Client: The target is the bacterial divalent-cation tolerance protein CutA: MSTDYCVIYCTCPNQETAENLSALLLEKRLVACLNIVPNLSSHYIWQGKITKGEELLLVMKTKTSKLTQVEGLILEVHPYEFPEFIAMPIIYGNRQYLDWVNEVVD

The starting design is an 81-residue minibinder: DREEIRALLRIFVDLRAQAEDFTPDEREVFQYLRRRFKRLRRAALGGMTPEQREVFEEIRREFHALRREFRARARAEAAAR

In silico complex, binder last:
Amino acid sequence: MSTDYCVIYCTCPNQETAENLSALLLEKRLVACLNIVPNLSSHYIWQGKITKGEELLLVMKTKTSKLTQVEGLILEVHPYEFPEFIAMPIIYGNRQYLDWVNEVVD
Amino acid sequence: DREEIRALLRIFVDLRAQAEDFTPDEREVFQYLRRRFKRLRRAALGGMTPEQREVFEEIRREFHALRREFRARARAEAAAR
């Protein structure tokens, strides 16, 4: 069972990217809020090898109906061709908080 | 400068939202500038060198020119209705 809301994770290579995405997404009312989580140690397989990098994590809250528009903006603004972008349904949230999300994003 | 890049990103995002109304020539110019701007931003993750700043200024001038031409054409088409 899930609500009409979701959490989105997107990684950023630097603070500038995170701040640009944050400003643009909020200005367009595509997300209600986001957190910029610094000091992310990213470990991944690249060209067959375990690779390590330092990044930031964006944690966004919005309506599921906005996912395509959020992804579209992120793909255009993000310096990477295929940035990390995943969404998870919010199965439950405080009613007043989710009402606020609906009010801001709409 | 980071504020300058963000300001240009706003223009780029706004133009992208109107891309369905571009002529084929406008769309070609937009896609060329889009790719150049993305390559610059990827190359300048740690900041722009003087050479990269020159490329940024060129891209900025060309986006502004595209926006001006698009707006002028759209206004002329609306007036002709």

What is the site like?

Consultant: It covers two helical stretches of the target, Gln15 to Lys28 and Gly72 to Val77, plus loop residues Pro13, Asn14 and His78 to Glu81. Nothing here is measured: every structure and every effect on binding is a computed prediction. Mutations are always in the binder, and each variant is compared with the best so far, the working design.

Client: The start has no reliably modelled pose, so no contacts to go on. Gain, loss or no change from alanine in place of Leu9, methionine in place of Asp14 and lysine in place of Arg34?

Consultant: A predicted loss. This variant has no dependable pose either, so contacts cannot explain it.

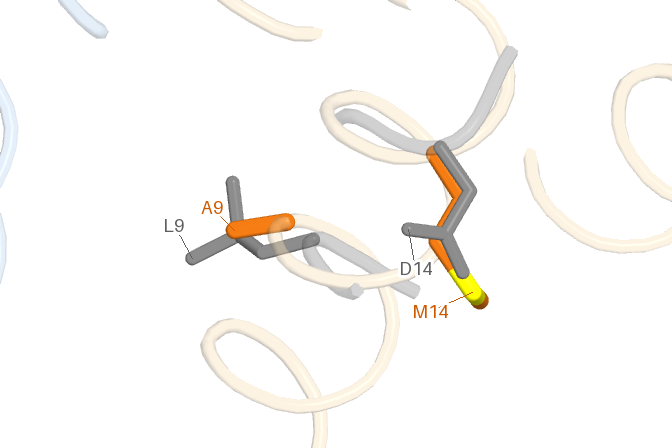
Alanine in place of Leu9 and methionine in place of Asp14, with the old binder overlaid on the new pose; old side chains are gray, new ones orange, and target residues, none close enough to draw here, blue. Dashes in these pictures mark polar contacts in a single prediction; the text goes by what most predictions agree on, which may be fewer bonds.

Client: Does serine in place of Arg16, with isoleucine in place of Arg34, make the starting design bind better?

Consultant: No, it is predicted to bind worse. Its placement remains uncertain, and so does the reason.

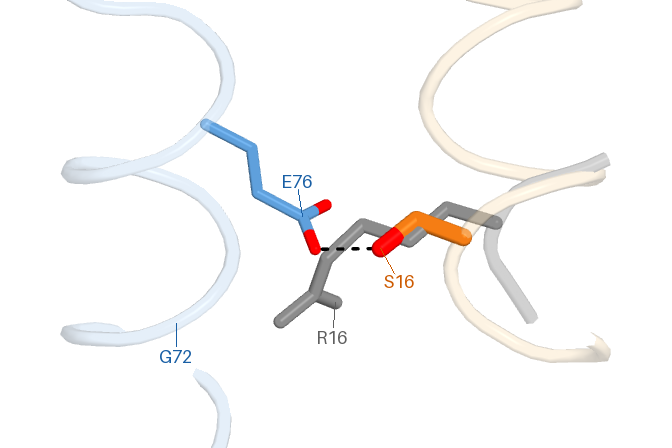
Serine in place of Arg16, with target Gly72 and Glu76.

Client: Could tyrosine in place of both Phe30 and Arg67 boost affinity?

Consultant: Yes, predicted binding improves, and this becomes the working design. A credible pose appears, with binder Tyr30 hydrogen-bonding to target Glu76 through the hydroxyl that phenylalanine lacks. Tyr67, on the binder's third helix, makes no stable contact, so Tyr30 is the likelier contributor, though neither is tested alone.

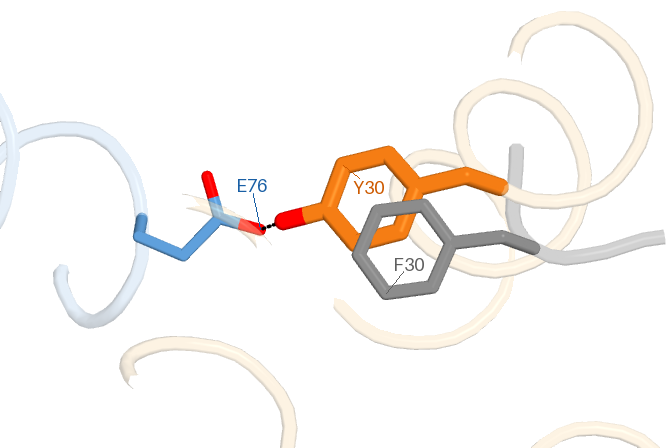
Tyrosine in place of Phe30, with target Glu76.

Client: Binder Phe12 grazes target Glu76, Arg34 salt-bridges to it and bonds to target Leu75's backbone, and Arg42 rests against target Tyr80. With tyrosine in place of Phe12, lysine in place of Arg34 and glutamate in place of Arg42, does the binder hold on differently?

Consultant: Yes, its predicted hold is far weaker, with no reliable pose. Lysine offers fewer hydrogen bonds than arginine, and glutamate may be repelled near target Glu81, but the blame cannot be divided.

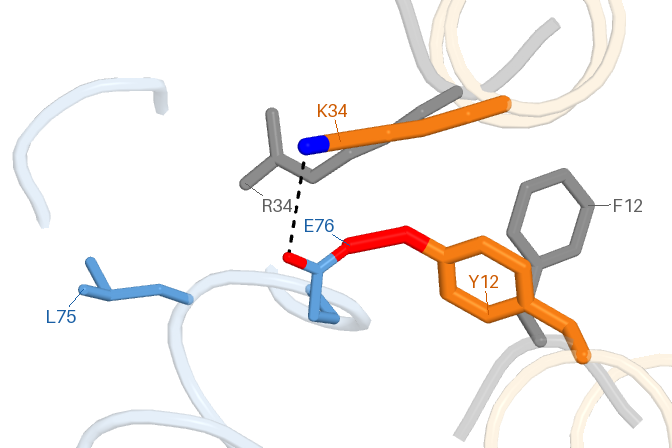
Lysine in place of Arg34 and tyrosine in place of Phe12, with target Leu75 and Glu76.

Client: Binder Arg16 salt-bridges to target Glu76, while binder Glu54 has no lasting contact. Gain, loss or no change from tyrosine in place of Arg16 and alanine in place of Glu54?

Consultant: A computed loss. Tyr16 lies against target Gly72 and Glu76, and binder Arg42 gains a hydrogen bond to target Pro79's backbone. Losing the salt bridge may cost something in this setting, or the alanine may act indirectly.

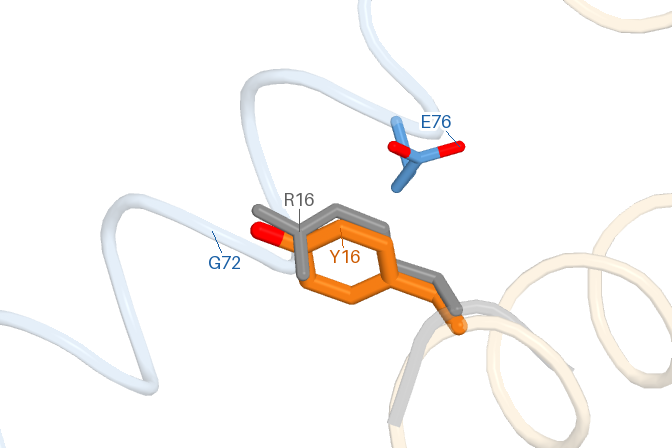
Tyrosine in place of Arg16, with target Gly72 and Glu76.

Client: Binder Tyr30 bonds to target Glu76, and Lys38 to the backbone of target Leu75 and His78. Does proline in place of Tyr30, with glutamine in place of Lys38, improve binding?

Consultant: No, predicted binding is far worse, and the pose becomes uncertain. Proline removes the hydroxyl and probably distorts the binder's second helix, while neutral glutamine may suit those backbone carbonyls less well.

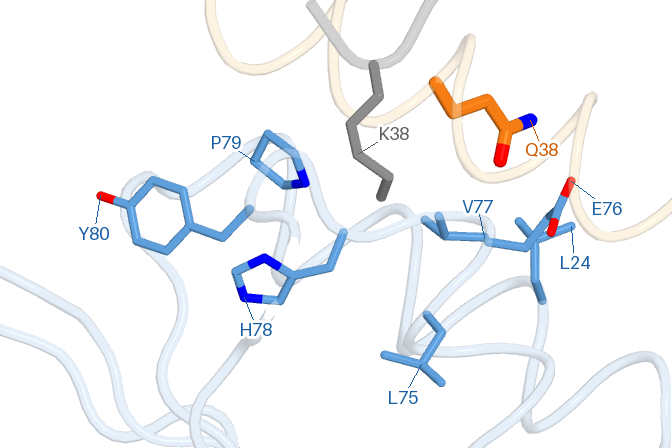
Glutamine in place of Lys38, overlaid on the earlier pose, with target Leu75, His78 and Pro79.

Client: Binder Leu15 and Asp21 lack stable contacts, unlike Arg16 with its bridge to target Glu76. Could phenylalanine in place of Leu15, tyrosine in place of Arg16 and leucine in place of Asp21 boost affinity?

Consultant: No, expected binding falls sharply, leaving no trustworthy pose. The mutations outside the interface may disturb the binder's own fold, but contacts don't settle that.

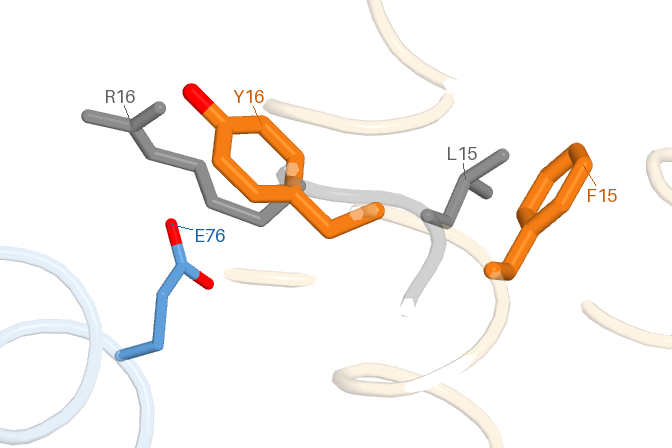
Tyrosine in place of Arg16 and phenylalanine in place of Leu15, with target Glu76.

Client: Binder Arg6 bonds to target Asn20 and touches Ala23. Binder Leu45 meets target Pro13 and Pro79, its backbone bonding to Asn14. Does histidine in place of Arg6, with valine in place of Leu45, change the hold?

Consultant: Yes, it loses much of its predicted hold and cannot be placed reliably. Both replacements are shorter and may fail to reach their partners.

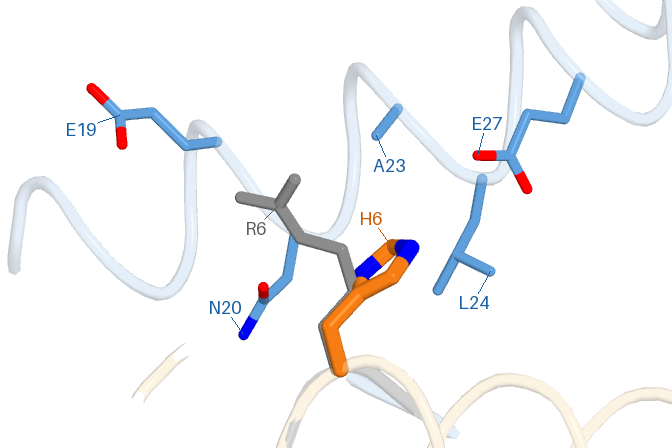
Histidine in place of Arg6, with target Asn20, Ala23 and Leu24.

Client: Binder Arg2 touches target Glu16, and Val13 touches target Leu73. Gain, loss or no change from asparagine in place of Arg2 and isoleucine in place of Val13?

Consultant: Essentially no predicted change, so the working design stays. Asn2 adds a hydrogen bond to target Asn20 and Ile13 reaches target Leu24, but binder Arg34 loses its bond to target Leu75. These may cancel.

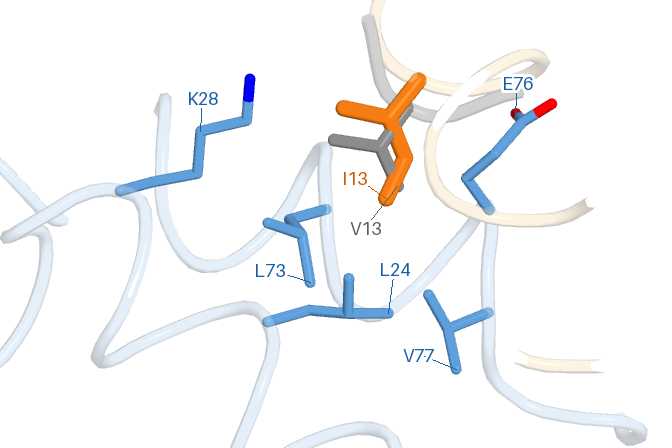
Isoleucine in place of Val13, with target Leu24 and Leu73.

Client: Binder Phe12 skims target Glu76, Arg16 pairs with it, and Ala79 has no stable contact. Do methionine in place of Phe12, tyrosine in place of Arg16 and proline in place of Ala79 improve binding?

Consultant: Yes, predicted binding goes up greatly, and all three are carried forward. Met12 nestles against target Glu76 and Val77, Tyr16 touches Glu76 without a salt bridge, and the new proline makes no lasting contact. Binder Arg2 and Ile5 also gain contacts. Flexible methionine may let the first helix seat better. Tyr16 appears in losing variants too, so its neighbours probably matter.

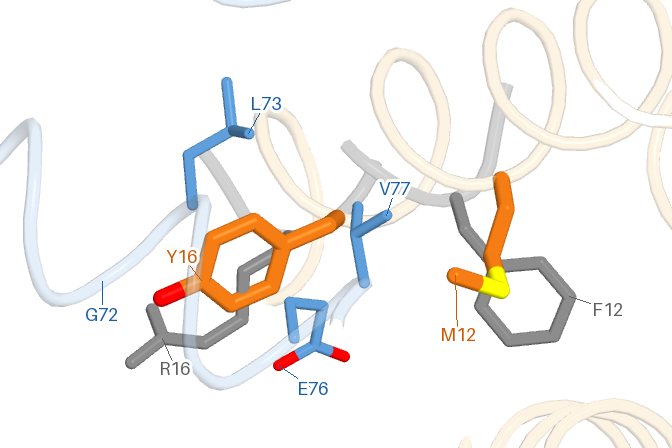
Tyrosine in place of Arg16 and methionine in place of Phe12, with target Glu76 and Val77.

Client: Binder Tyr16 touches target Glu76, and Ala44 brushes target Asn14. Binder Arg41 salt-bridges to target Glu16, bonds to Val77's backbone and touches Pro79. Could arginine in place of Tyr16, methionine in place of Arg41 and serine in place of Ala44 boost affinity?

Consultant: No, they are expected to reduce binding. Arg16 regains its bridge, and binder Lys38 and Arg42 pair with target Glu81, but Met41 keeps only target Pro79, Ser44 has no steady partner, and binder Arg2 and Ile5 lose contacts. The new bridges apparently cannot replace what is lost.

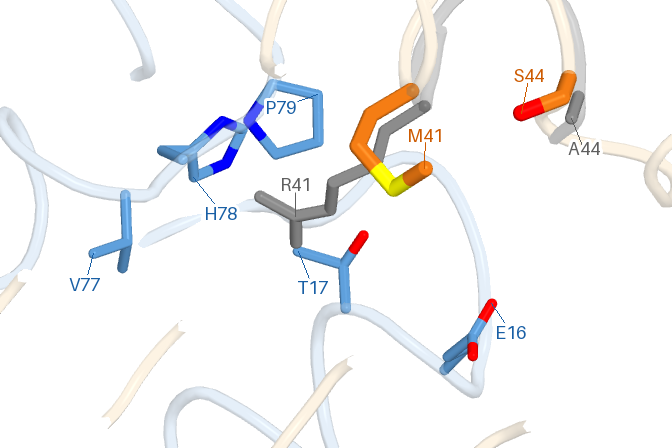
Methionine in place of Arg41 and serine in place of Ala44, with target Glu16, Val77 and Pro79.

Client: Binder Ala17, Phe37 and Arg75 make no stable target contacts. With aspartate in place of Ala17, leucine in place of Phe37 and glycine in place of Arg75, is the hold any different?

Consultant: Yes, it is predicted to hold on better, and all three join the working design. Asp17 forms a salt bridge with target Lys28, and binder Val13 shifts from target Leu73 to Lys28. The other two remain out of contact, making the charge pair a plausible but unisolated cause.

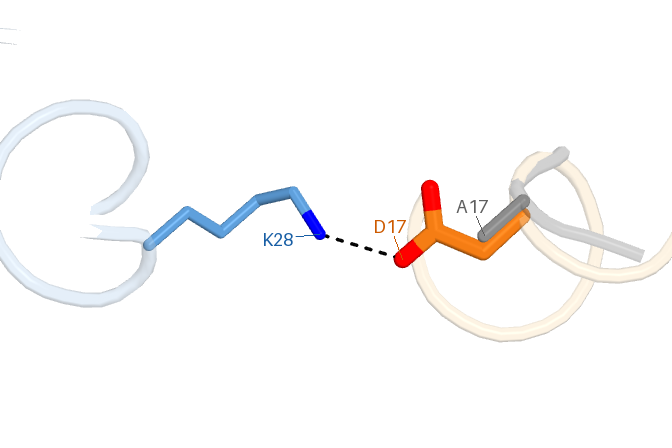
Aspartate in place of Ala17, with target Lys28.

Client: Binder Ile5 touches target Glu16, Tyr16 covers target Gly72 and Glu76, and binder Phe22 has no steady partner. Gain, loss or no change from leucine in place of both Ile5 and Phe22, plus arginine in place of Tyr16?

Consultant: A modelled loss. Leu5 and Arg16 keep the same partners, but binder Arg2 stops resting on target Gln15, Glu16 and Glu19. Both returns to Arg16 coincide with lost Arg2 contacts, suggesting the helix sits differently.

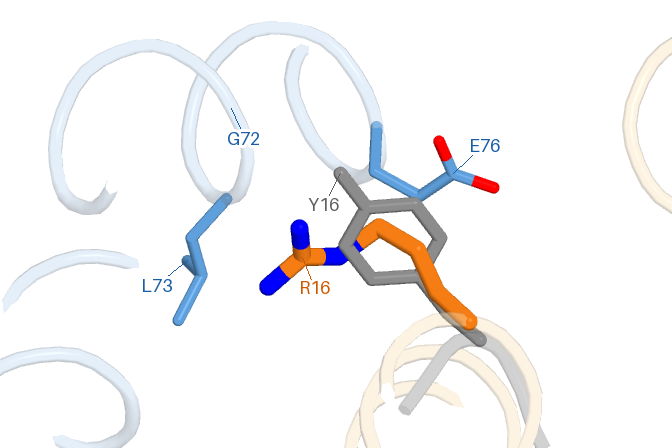
Arginine in place of Tyr16, with target Gly72, Leu73 and Glu76.

Client: Binder Arg2 salt-bridges to target Glu19, Ile5 touches target Glu16, and Asp17 pairs with target Lys28. Do tyrosine in place of Arg2, methionine in place of Ile5 and asparagine in place of Asp17 improve binding?

Consultant: No, it is predicted to bind worse. Tyr2 and Met5 preserve the packing at their positions, but Asn17 only grazes Lys28. Both salt bridges disappear, which suggests those charges help.

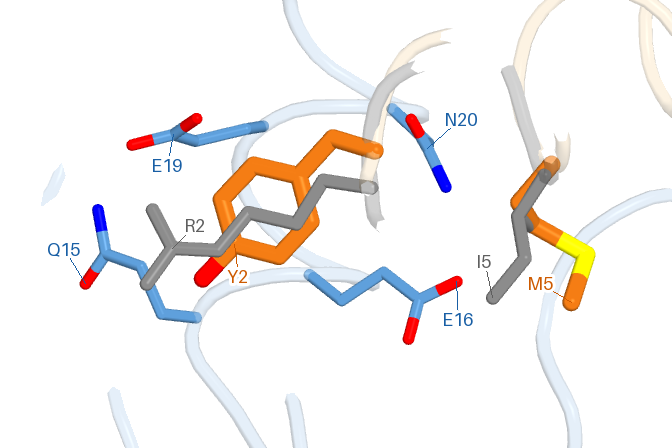
Tyrosine in place of Arg2 and methionine in place of Ile5, with target Gln15, Glu16 and Glu19.

Client: Binder Leu9 sits among target Asn20, Leu24 and Val77, and Ala44 brushes target Asn14. Binder Arg42 lies along target Pro79 and Tyr80, bonding to the proline's backbone. Could phenylalanine in place of Leu9, tyrosine in place of Arg42 and glycine in place of Ala44 boost affinity?

Consultant: No, computed binding drops steeply, with no dependable pose. Phenylalanine may be too bulky for that hollow, though losing the arginine or loosening the loop could also matter.

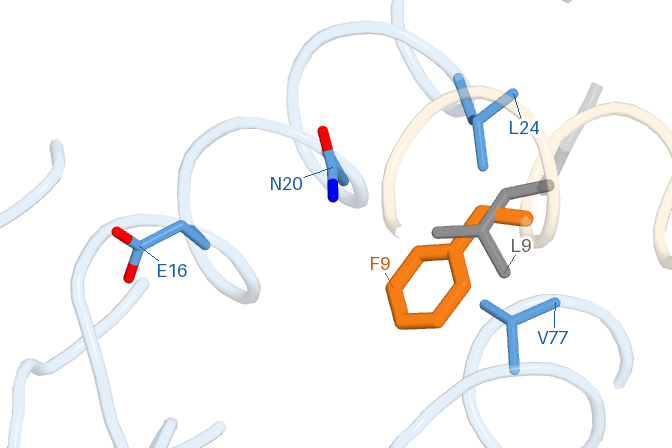
Phenylalanine in place of Leu9, with target Asn20, Leu24 and Val77.

Client: Binder Arg42 has those same contacts, and Leu45 meets target Pro13 and Asn14. Does phenylalanine in place of Arg42, with tyrosine in place of Leu45, alter the hold?

Consultant: Yes, the predicted hold weakens. Phe42 touches only target Tyr80, and Tyr45 only target Asn14. The hydrogen bonds to target Pro79 and Asn14 are gone, and ring packing seemingly doesn't compensate.

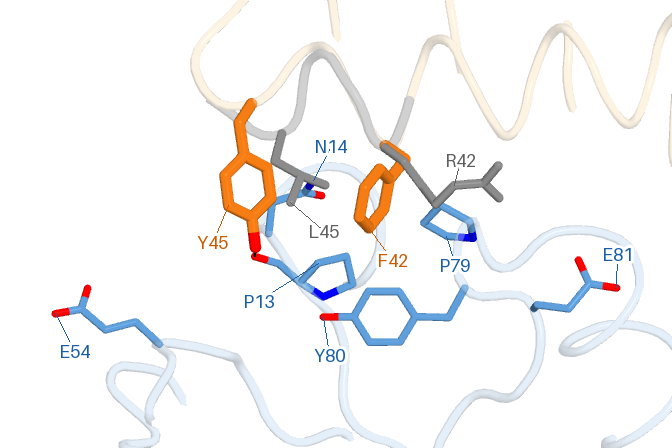
Phenylalanine in place of Arg42 and tyrosine in place of Leu45, with target Pro13, Asn14, Pro79 and Tyr80.

Client: Binder Leu9 fills its hollow, while Arg42 and Leu45 meet the target's loops. Gain, loss or no change from isoleucine in place of Leu9, glutamine in place of Arg42 and phenylalanine in place of Leu45?

Consultant: A large predicted loss. Gln42 keeps arginine's contacts, and Phe45 packs more widely but loses the bond to target Asn14. Ile9 retains only target Val77, and binder Arg2 and Arg6 lose contacts. Isoleucine, branching nearer the backbone, may fit poorly, though it isn't tested alone.

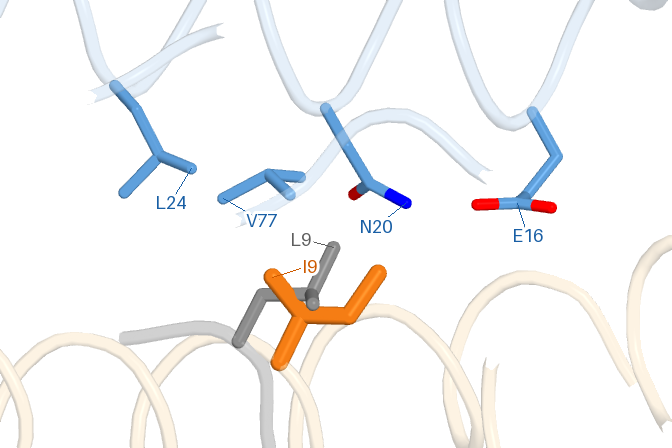
Isoleucine in place of Leu9, with target Asn20, Leu24 and Val77.

Client: Binder Arg10 pairs with target Glu27, while Tyr16 and Arg34 converge on target Glu76. Do tyrosine in place of Arg10, glycine in place of Tyr16 and isoleucine in place of Arg34 improve binding?

Consultant: No, predicted binding is far worse, with no credible pose. Neither salt bridge can form, and glycine probably destabilizes the helix as well as removing the ring.

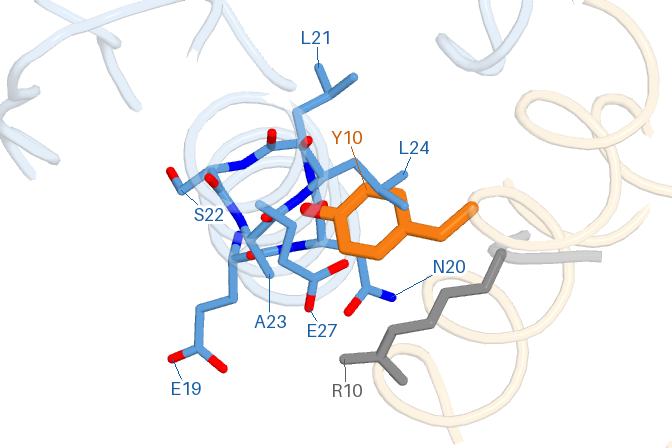
Tyrosine in place of Arg10, overlaid on the earlier pose, with target Ala23, Leu24 and Glu27.

Client: Binder Tyr30 bonds to target Glu76, and Arg42 to target Pro79's backbone. Could histidine in place of Tyr30 and leucine in place of Arg42 boost affinity?

Consultant: No, they are expected to reduce binding greatly, and the placement becomes uncertain. Histidine may not reach the glutamate, and leucine's side chain cannot hydrogen-bond.

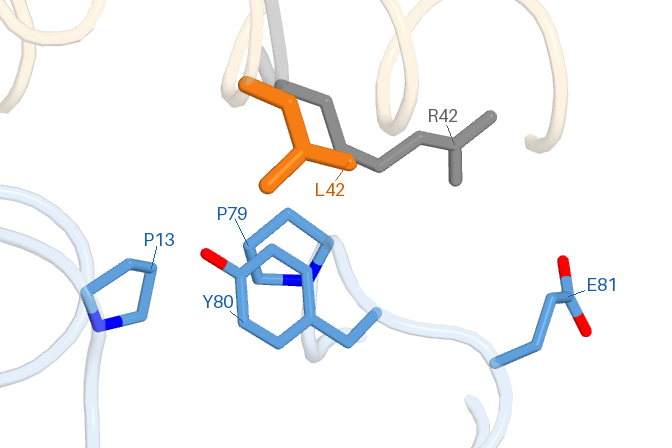
Leucine in place of Arg42, overlaid on the earlier pose, with target Pro79, Tyr80 and Glu81.

Client: Which design comes out best?

Consultant: The one carrying Met12, Tyr16, Asp17, Tyr30, Leu37, Tyr67, Gly75 and Pro79. It has a confidently modelled interface and is predicted to bind far better than the start: DREEIRALLRIMVDLYDQAEDFTPDEREVYQYLRRRLKRLRRAALGGMTPEQREVFEEIRREFHALYREFRARAGAEAPAR

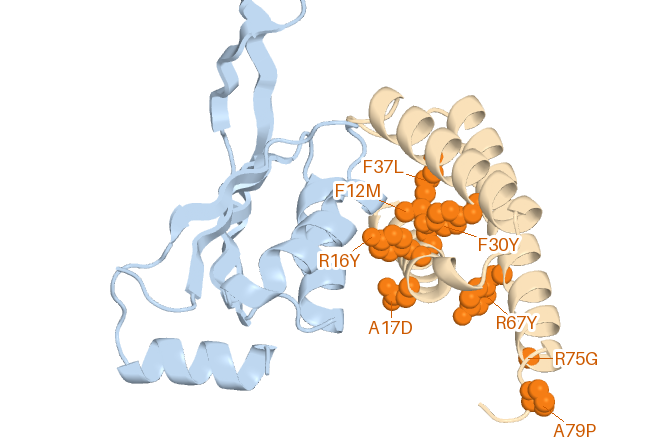
The final complex, with the target pale blue, the binder pale orange and side chains that differ from the start as orange spheres.

Client: So what does this target want from a binder?

Consultant: The predictions favor a snug nonpolar centre ringed by polar contacts, though grouped mutations make each position's role an inference. On the binder's first helix, Leu9, Met12 and Val13 cover target Leu24 and Val77. Around them, binder Arg2, Arg10 and Asp17 complement the charges of target Glu19, Glu27 and Lys28, and Arg6 bonds to target Asn20.

Target Glu76 is best served by a ring at binder position 16, a tyrosine hydroxyl at 30 and arginine at 34. Long, positive side chains at binder positions 34, 38, 41 and 42 donate hydrogen bonds to the target backbone from Leu75 to Pro79, while binder Leu45 meets target Pro13 and Asn14.

The predictions disfavor variants that strip those donors or charge pairs, reshape Leu9, shrink or enlarge Leu45, or put proline or glycine at helical contact positions. Extra contacts alone do not ensure better predicted binding.